Mutating an antibody Fv against a DUF2283 protein

The target is a DUF2283 domain-containing protein from a Candidatus Pacearchaeota archaeon.

Target sequence: MIKNETFMYDKDLDRLMIFNKLKADEKVYGSVNILNLTLDITTKNRIANIEIRDISEYLKSIDKDPTILNNMNSAKISIVQVRGGFLIQIVLAGLNKIEKIPYTIPTEEKILITA

Starting Fv: VH: QVQLQQSDAELVKPGASVKISCKASGYDITGDLIHWVKQKPEQGLEWIGYIFPGNDYAKYNEKFKGKATLTADKSSSTAYMQLNSLTSEDSAVYFCKMTGLSYWGQGTTLTVSS VL: DIVMTQSQKFMSTSLGNRVSVTCKASQNVGSYVAWFQQKPGQSPKTLIYSASKRQSGVPDRFTGSGSGTDFTLTINNVQSEDLAEYFCQQQDLRPYTFGGGTKLEIK

Structure prediction before any mutation:
């Protein structure tokens, strides 16, 4: 049994969930559904949770081995503001490998969001 | 074969609170999501919410915010749902389900009666 | 909220027949639909997840199909133990809503 306090992979739904611990006086106030992602956004403009649908299919599409999903010891996200949107980088560690998975999220508005 | 054992049926008065438990003996719930579902004959099945016991992150159907509070005790492999300010509309059977398991709990019947 | 509609509340069939239970989502949910069987006095049992994937231990006479908005649970060679209520649930976007159920009867 692998203990995970920050992520879980649901192989039946092919859904990876990554959780951030809420800070004091921080609450989730809304969710955004975009691409195959659901982002739970906090009152401090942070991502409290990200749900990634069809993650194994996405890994295959970028020539990465989806079996890492069953053997992860770490799953983390980072967010970088870029021109025309932001980049969510998902970093998976397991099987003595690190896989970095970029998601470029286009937006017409400048929105400041952090991990 | 891990089984989900829910707490016994409850008969309570309007305005009270109850806490329903869901125990997965011999199963580490830390890496799982635990969902709660309400069933009434006239209204069918309704998703209440889930909790991730790893860090106590919980997400609720808006209909149940303020009504339900989800918690978990990792050391006892037990999830809890507290229902507050009970009315007759809360009389139902409540189920827990874990995403890592195919099995639902056996259900807990709640009867709210004056 | 995504509305899941099971247009037939009751269906009748005979042993050995084929029956199809339908479910329509109010918007595209991809393949994120599950089917549950519930016998009287029992908790629901998962039959199908991801629209067409059979849960472990479920007989192969149960098949799921569809994507987008229209989904079907097909029961081939209906057996007496298949008398139950069948629910669909979308698992795409929260809140994860259920259909109203379809009761299967044998005449």
């Amino acid at each position: 049994m692998i203990k995970n306090e920050t992520f879980m992979y649901d192989k039946d739904l092919d859904r990876l969930m990554i959780f951030n611990k809420l800070k004091a006086d921080e609450k989730v106030y809304g969710s955004v559904n975009i691409l195959n992602l659901t982002l739970d956004i906090t009152t401090k403009n942070r991502i409290a949770n990200i749900e990634i649908r069809d993650i194994s299919e996405y890994l295959k599409s970028i020539d990465k081995d989806p079996t890492i999903l069953n053997n992860m010891n770490s799953a983390k996200i980072s967010i970088v503001q870029v021109r025309g949107g932001f980049l969510i980088q998902i970093v998976l560690a397991g099987l003595n490998k690190i896989e970095k998975i970029p998601y470029t999220i286009p937006t017409e508005e400048k929105i400041l969001i952090t991990a | 074969q891990v089984q989900l054992q829910q707490s016994d049926a409850e008969l309570v008065k309007p305005g009270a609170s109850v806490k329903i438990s869901c125990k997965a003996s011999g199963y580490d719930i830390t890496g799982d999501l635990i969902h709660w579902v309400k069933q009434k004959p006239e209204q069918g099945l309704e998703w209440i919410g889930y909790i991730f016991p790893g860090n106590d992150y919980a997400k609720y159907n808006e209909k149940f915010k303020g009504k339900a509070t989800l918690t978990a005790d990792k050391s006892s492999s037990t999830a809890y749902m507290q229902l507050n300010s009970l009315t007759s509309e809360d009389s139902a059977v409540y189920f827990c389900k874990m995403t890592g398991l195919s099995y639902w709990g056996q259900g807990t019947t709640l009867t709210v009666s004056s | 909220d995504i509305v899941m509609t099971q247009s037939q509340k009751f269906m009748s069939t005979s042993l050995g027949n084929r029956v199809s239970v339908t479910c329509k989502a109010s918007q595209n949910v991809g393949s994120y639909v599950a089917w549950f069987q519930q016998k009287p006095g029992q908790s629901p049992k998962t039959l199908i997840y991801s629209a067409s994937k059979r849960q472990s231990g479920v007989p192969d006479r149960f098949t799921g199909s569809g994507s987008g908005t229209d989904f079907t649970l097909t029961i081939n060679n209906v057996q007496s133990e298949d008398l139950a209520e069948y629910f669909c649930q979308q698992q795409d976007l929260r809140p994860y809503t259920f259909g109203g159920g379809t009761k299967l009867e044998i005449k």

Every structure and outcome here is computed, and none is measured.

The first mutant is H:L33M/H:N55D (H: and L: mark the antibody's heavy and light chains, each numbered sequentially; target residues have no prefix). H:L33, in CDR-H1, rests against M8 and M17, while H:N55, in CDR-H2, only grazes E5, F19, N20 and K21. Predicted affinity decreases sharply. The model cannot place this mutant reliably, so its contacts offer no explanation, and the starting Fv remains the working design.

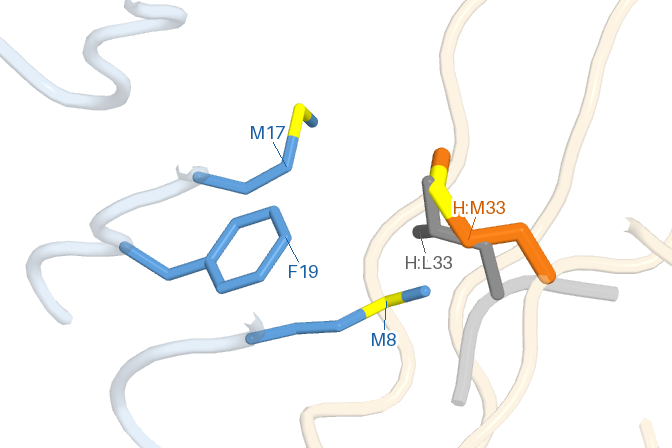
H:L33M near M8, M17 and F19, with the old side chain gray, the new one orange and target residues blue. Throughout, dashed lines are the polar contacts of just the one model drawn; only those that persist from model to model count as bonds in the text.

In H:F52P/L:R94I, the CDR-H2 phenylalanine being replaced lies against E5, T6, F7, M8 and F19. The CDR-L3 arginine forms salt bridges with D40 and E51 and a hydrogen bond with S31. The mutant is far less likely to bind, by the model. Again no trustworthy pose emerges, though proline could hardly cover the same surface as an aromatic ring.

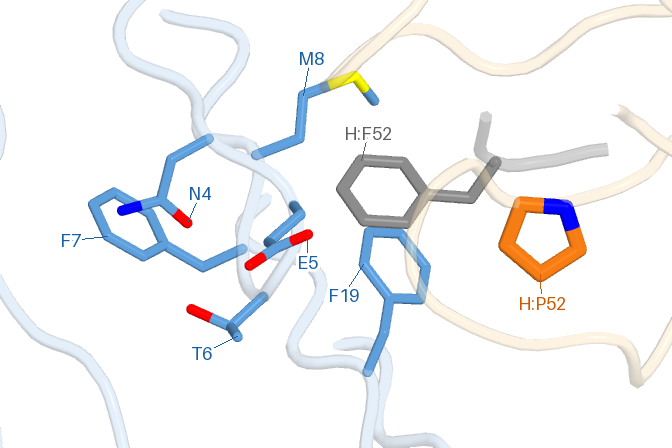
H:F52P with target residues N4 to M8 and F19.

L:Y49F/L:Y96F removes the hydroxyl from two tyrosines. L:Y49, in the framework, leans on D12, and L:Y96, in CDR-L3, hydrogen-bonds to R15. Predicted affinity decreases. L:F49 keeps its contact, but L:F96 only brushes R15, which makes the lost hydrogen bond the likelier cause.

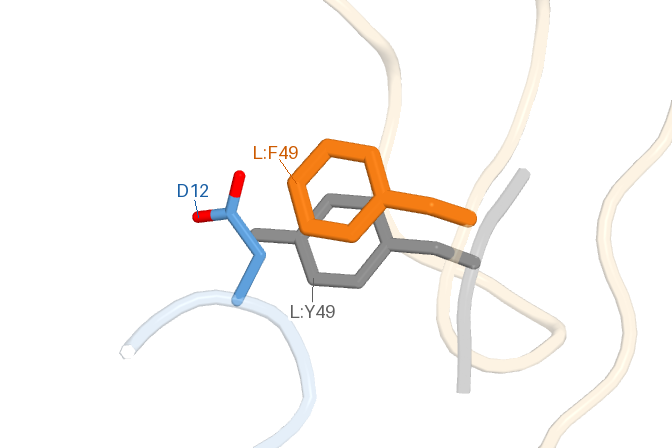
L:Y49F beside D12.

H:D28V/H:Y57N changes a CDR-H1 aspartate that touches K3 and a CDR-H2 tyrosine that lies against F19, V28, A48 and N49 while hydrogen-bonding to D40. By the model, binding becomes less likely. H:V28 loses K3. H:N57 reaches F19 and hydrogen-bonds to N49, but gives up the rest. A short amide is probably a poor substitute for a ring that both covers nonpolar surface and delivers a hydroxyl to an acid.

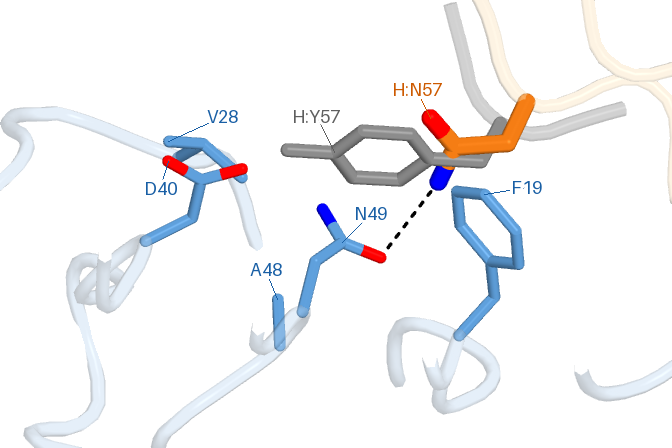
H:Y57N among F19, V28, D40, A48 and N49.

H:G54R/L:Y49I replaces a CDR-H2 glycine at the edge of N4 and E5, along with the tyrosine against D12. The result is a decrease in predicted affinity. L:I49 still meets D12, and H:R54 merely skims F7. Meanwhile E5 loses both its contact with H:F52 and its salt bridge to framework residue H:K74, suggesting that the long arginine disturbs its neighbors.

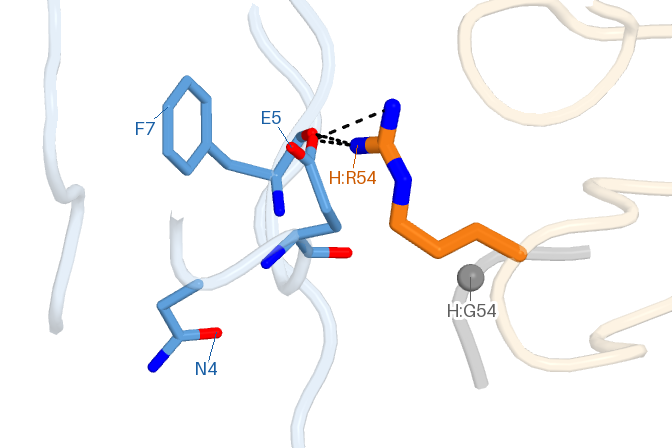
H:G54R near N4, E5 and F7.

H:G54P/L:R94T alters the same glycine and the arginine that pairs with D40 and E51. Predicted affinity is essentially unchanged, and the working design stays. H:P54 settles against E5, while L:T94 makes no lasting contact. The H:K74 salt bridge and the hydrogen bond from H:Y50 to E51 disappear, but H:N55 and L:Y32 gain bonds to the backbone of E5 and L13, respectively. Either the arginine's salt bridges are worth less than they appear, or these gains offset them.

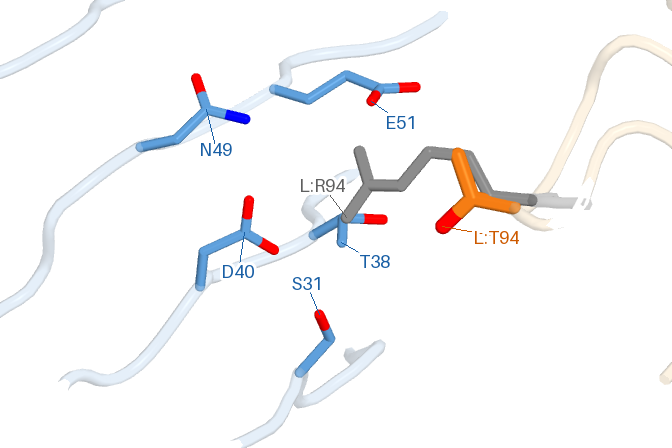
L:R94T with S31, T38, D40, N49 and E51.

H:Y27H/H:F52N pairs a CDR-H1 position that has no stable target contact with the phenylalanine spanning E5 to M8 and F19. The model finds this mutant much less likely to bind. H:H27 also stays clear of the target, and H:N52 retains only F19. New hydrogen bonds to the target backbone form elsewhere, but they apparently cannot make up for the surface that the ring covered.

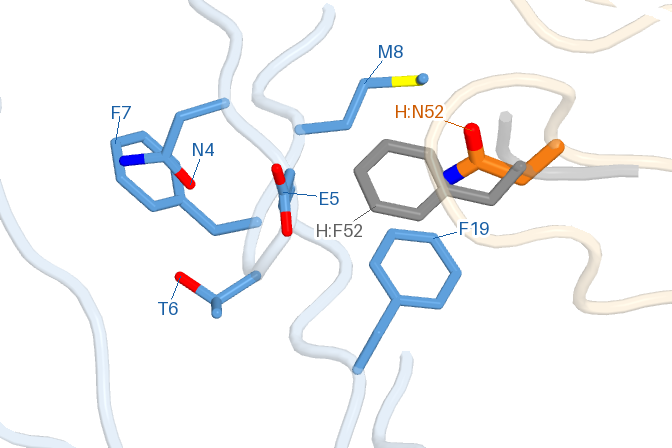
H:F52N with target residues N4 to M8 and F19.

In H:T30I/L:S50Q, the CDR-H1 threonine touches N4 and E5, and the CDR-L2 serine hydrogen-bonds to the backbone of D12. Binding is about as likely as before, by the model, and neither mutation is kept. H:I30 contacts K3 instead. L:Q50 preserves the D12 bond, lies against L13 and bonds to its backbone too. Added contacts need not bring a predicted gain.

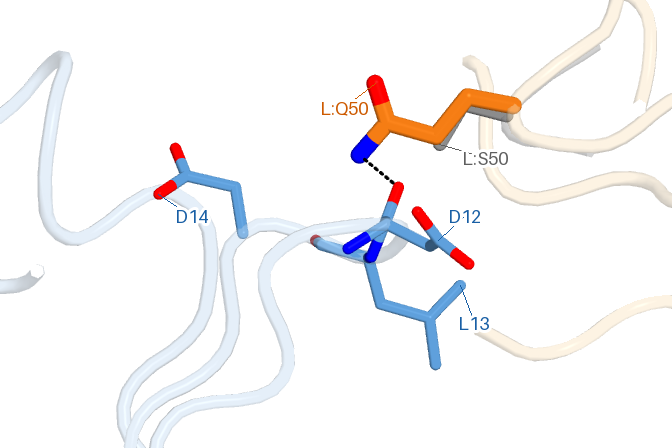
L:S50Q beside D12, L13 and D14.

L:Y32R/L:R94P exchanges a CDR-L1 tyrosine, which lies against L13 and R53 and hydrogen-bonds to the side chain and backbone of D54, and again removes the arginine at D40 and E51. Predicted affinity holds about level, leaving the working design as it is. L:R32 forms a salt bridge with D54 but sits close to the positive R15 and R53, so attraction and repulsion may cancel. L:P94 makes no steady contact, a further sign that arginine is dispensable there.

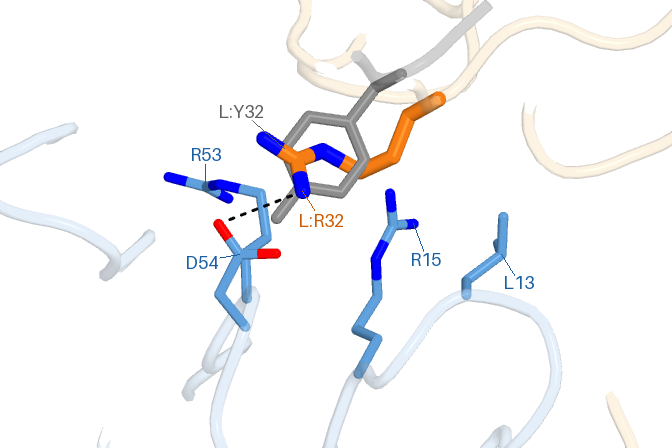
L:Y32R among L13, R15, R53 and D54.

H:N55M/L:R94Y replaces the asparagine that grazes E5, F19, N20 and K21, together with that same arginine. Predicted affinity increases, and this mutant becomes the working design. H:M55 fits against all of those residues and T6 as well. L:Y94 lies along E51 and hydrogen-bonds to it, while H:Y50 loses its own bond to that acid. A long, flexible, nonpolar side chain plausibly fills space that asparagine left open, and tyrosine offers E51 both a ring and a hydroxyl. Their separate contributions are unknown.

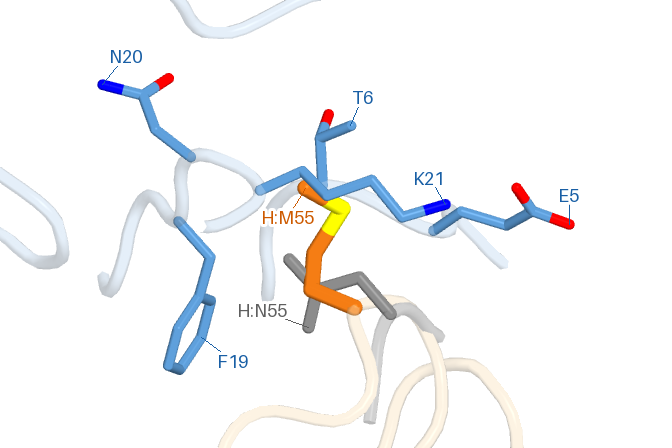
H:N55M among E5, T6, F19, N20 and K21.

H:D56G/L:Q55Y changes a CDR-H2 aspartate with no steady contact and a CDR-L2 glutamine that just reaches D12. The mutant is more likely to bind, by the model, and both mutations are carried forward. L:Y55 rests against D12 and hydrogen-bonds to it. H:G56 makes no lasting contact itself, but neighboring H:M55 gains a backbone-to-backbone hydrogen bond with E5. Glycine may let the loop settle closer, although either mutation could account for the gain.

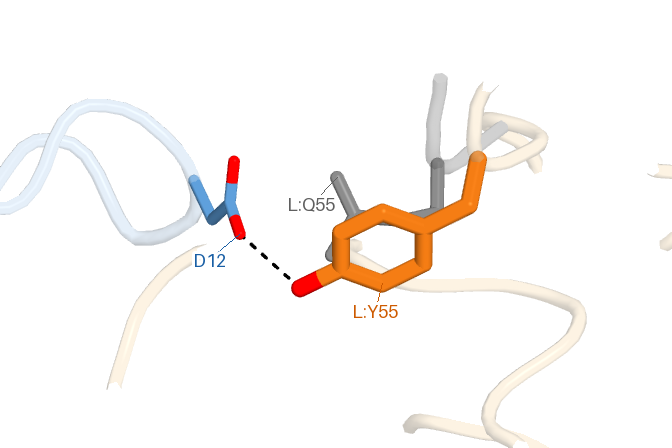
L:Q55Y beside D12.

H:M55N/H:G100E reverts the methionine, now against E5, T6 and F19 to K21, and replaces a CDR-H3 glycine at the fringe of D12. Predicted affinity decreases steeply. H:N55 hydrogen-bonds to the E5 backbone but loses the methionine's broad contact, and H:Y27, H:D28 and H:T30 let go of K3. H:E100 finds no partner. The result supports a role for methionine, though an acid introduced near D12 may share the blame.

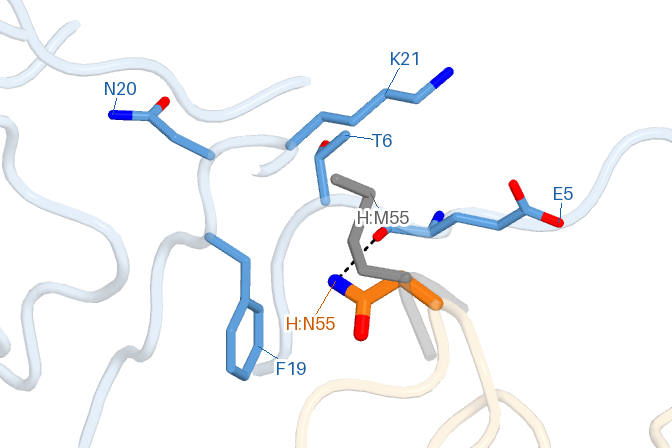
H:M55N among E5, T6, F19, N20 and K21.

H:Y50R/H:F52L alters two CDR-H2 rings, the tyrosine against M17 and the phenylalanine across E5 to M8 and F19. By the model, binding is far less likely. H:R50 trades M17 for a salt bridge with E51, H:L52 keeps only F19, and the backbone bond between H:M55 and E5 is lost. Even a nonpolar replacement seems unable to match the phenylalanine's flat face, though the arginine may contribute to the loss.

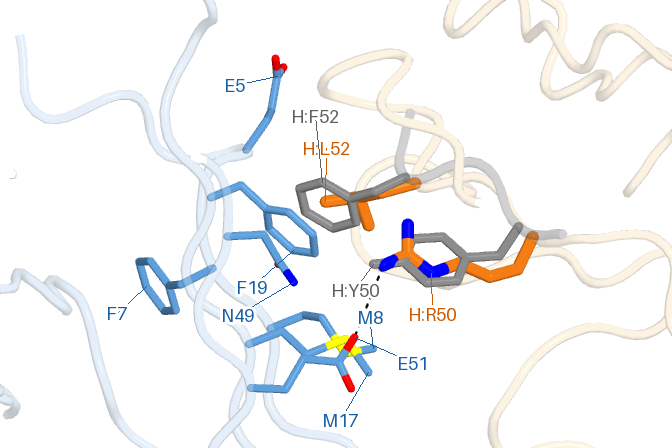
H:F52L and H:Y50R with E5, F7, M8, M17, F19, N49 and E51.

In H:D28T/H:G54A, the aspartate touches K3 and bonds to it through its own backbone, and the glycine lies just within reach of E5. There is no appreciable change in predicted affinity, and the working design stands. H:A54 meets E5, while H:T28 loses K3 and H:T30 loses both K3 and E5. The backbone bond of H:M55 also goes. These contacts therefore look negotiable, and a compact residue appears acceptable at H:54.

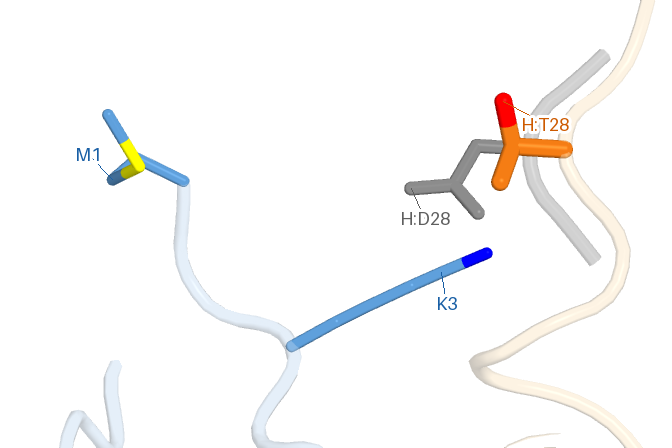
H:D28T near M1 and K3.

L:S50G/L:Y94I removes the serine bonded to the D12 backbone and the tyrosine that engages E51. Predicted affinity decreases. L:G50 only skirts L13, and L:I94 has no stable contact. New hydrogen bonds from L:Y32 and L:Y49 do not appear to compensate. Since threonine and proline at L:94 were tolerated earlier in place of arginine, the loss may reflect an advantage particular to tyrosine, the missing serine bond, or both.

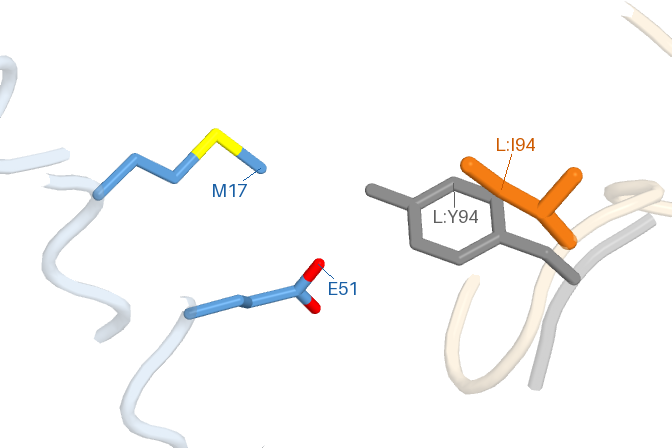
L:Y94I with M17 and E51.

H:L33F/L:L93R replaces the leucine against M8 and M17 and a CDR-L3 leucine that lightly touches N33 and R53. The model makes this mutant much less likely to bind. H:F33 keeps both methionines and adds F19, while L:R93 only brushes N33. However, H:T30 loses K3 and E5, and H:M55 loses its backbone bond. Those same losses were tolerated in H:D28T/H:G54A, so the contacts do not explain the size of the drop. Crowding by the ring and repulsion from R53 are both possible.

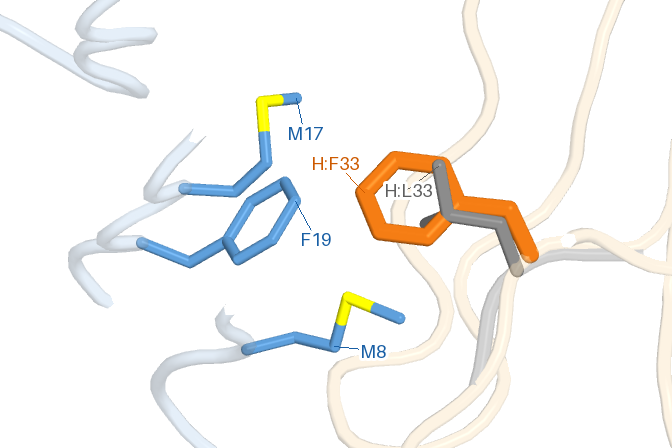
H:L33F against M8, M17 and F19.

The best design overall is H:N55M/H:D56G/L:Q55Y/L:R94Y, which has a confidently modelled interface and higher predicted affinity than the starting Fv.

Final Fv: VH: QVQLQQSDAELVKPGASVKISCKASGYDITGDLIHWVKQKPEQGLEWIGYIFPGMGYAKYNEKFKGKATLTADKSSSTAYMQLNSLTSEDSAVYFCKMTGLSYWGQGTTLTVSS VL: DIVMTQSQKFMSTSLGNRVSVTCKASQNVGSYVAWFQQKPGQSPKTLIYSASKRYSGVPDRFTGSGSGTDFTLTINNVQSEDLAEYFCQQQDLYPYTFGGGTKLEIK

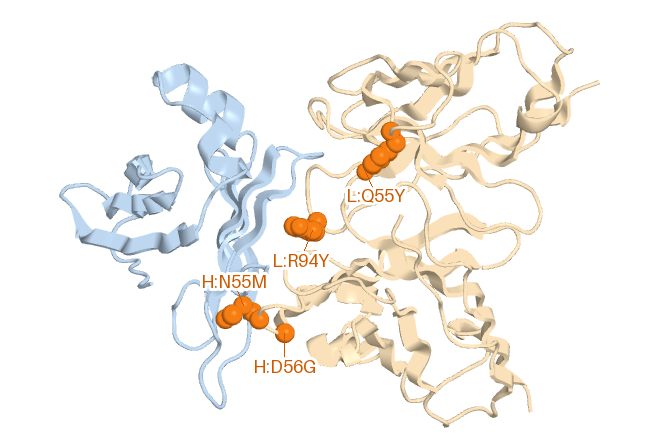
The final complex, with the target pale blue, the Fv pale orange and side chains that differ from the start as orange spheres.

The predictions favor a binder that covers the target's nonpolar strand surface at F7, M8, M17 and F19. That means phenylalanine at H:52, leucine at H:33 and tyrosines at H:50 and H:57, with methionine at H:55 extending the contact toward E5 and K21, followed by glycine at H:56. For the charged residues alongside, they favor tyrosine hydroxyls: H:Y57 to D40, L:Y55 to D12, L:Y94 to E51 and L:Y96 to R15. Hydrogen bonding from L:50 to the D12 backbone, by serine or glutamine, also seems worth keeping, whereas H:28, H:30 and L:32 allow some variation.

The predictions disfavor giving up the rings at H:52 and H:57, changing the leucine at H:33, placing a long side chain at H:54, or adding a charge near a like charge, as at H:100 or L:93. They also give no reason to trade nonpolar contact for a salt bridge. Because mutations were made in pairs, each of these preferences remains an inference.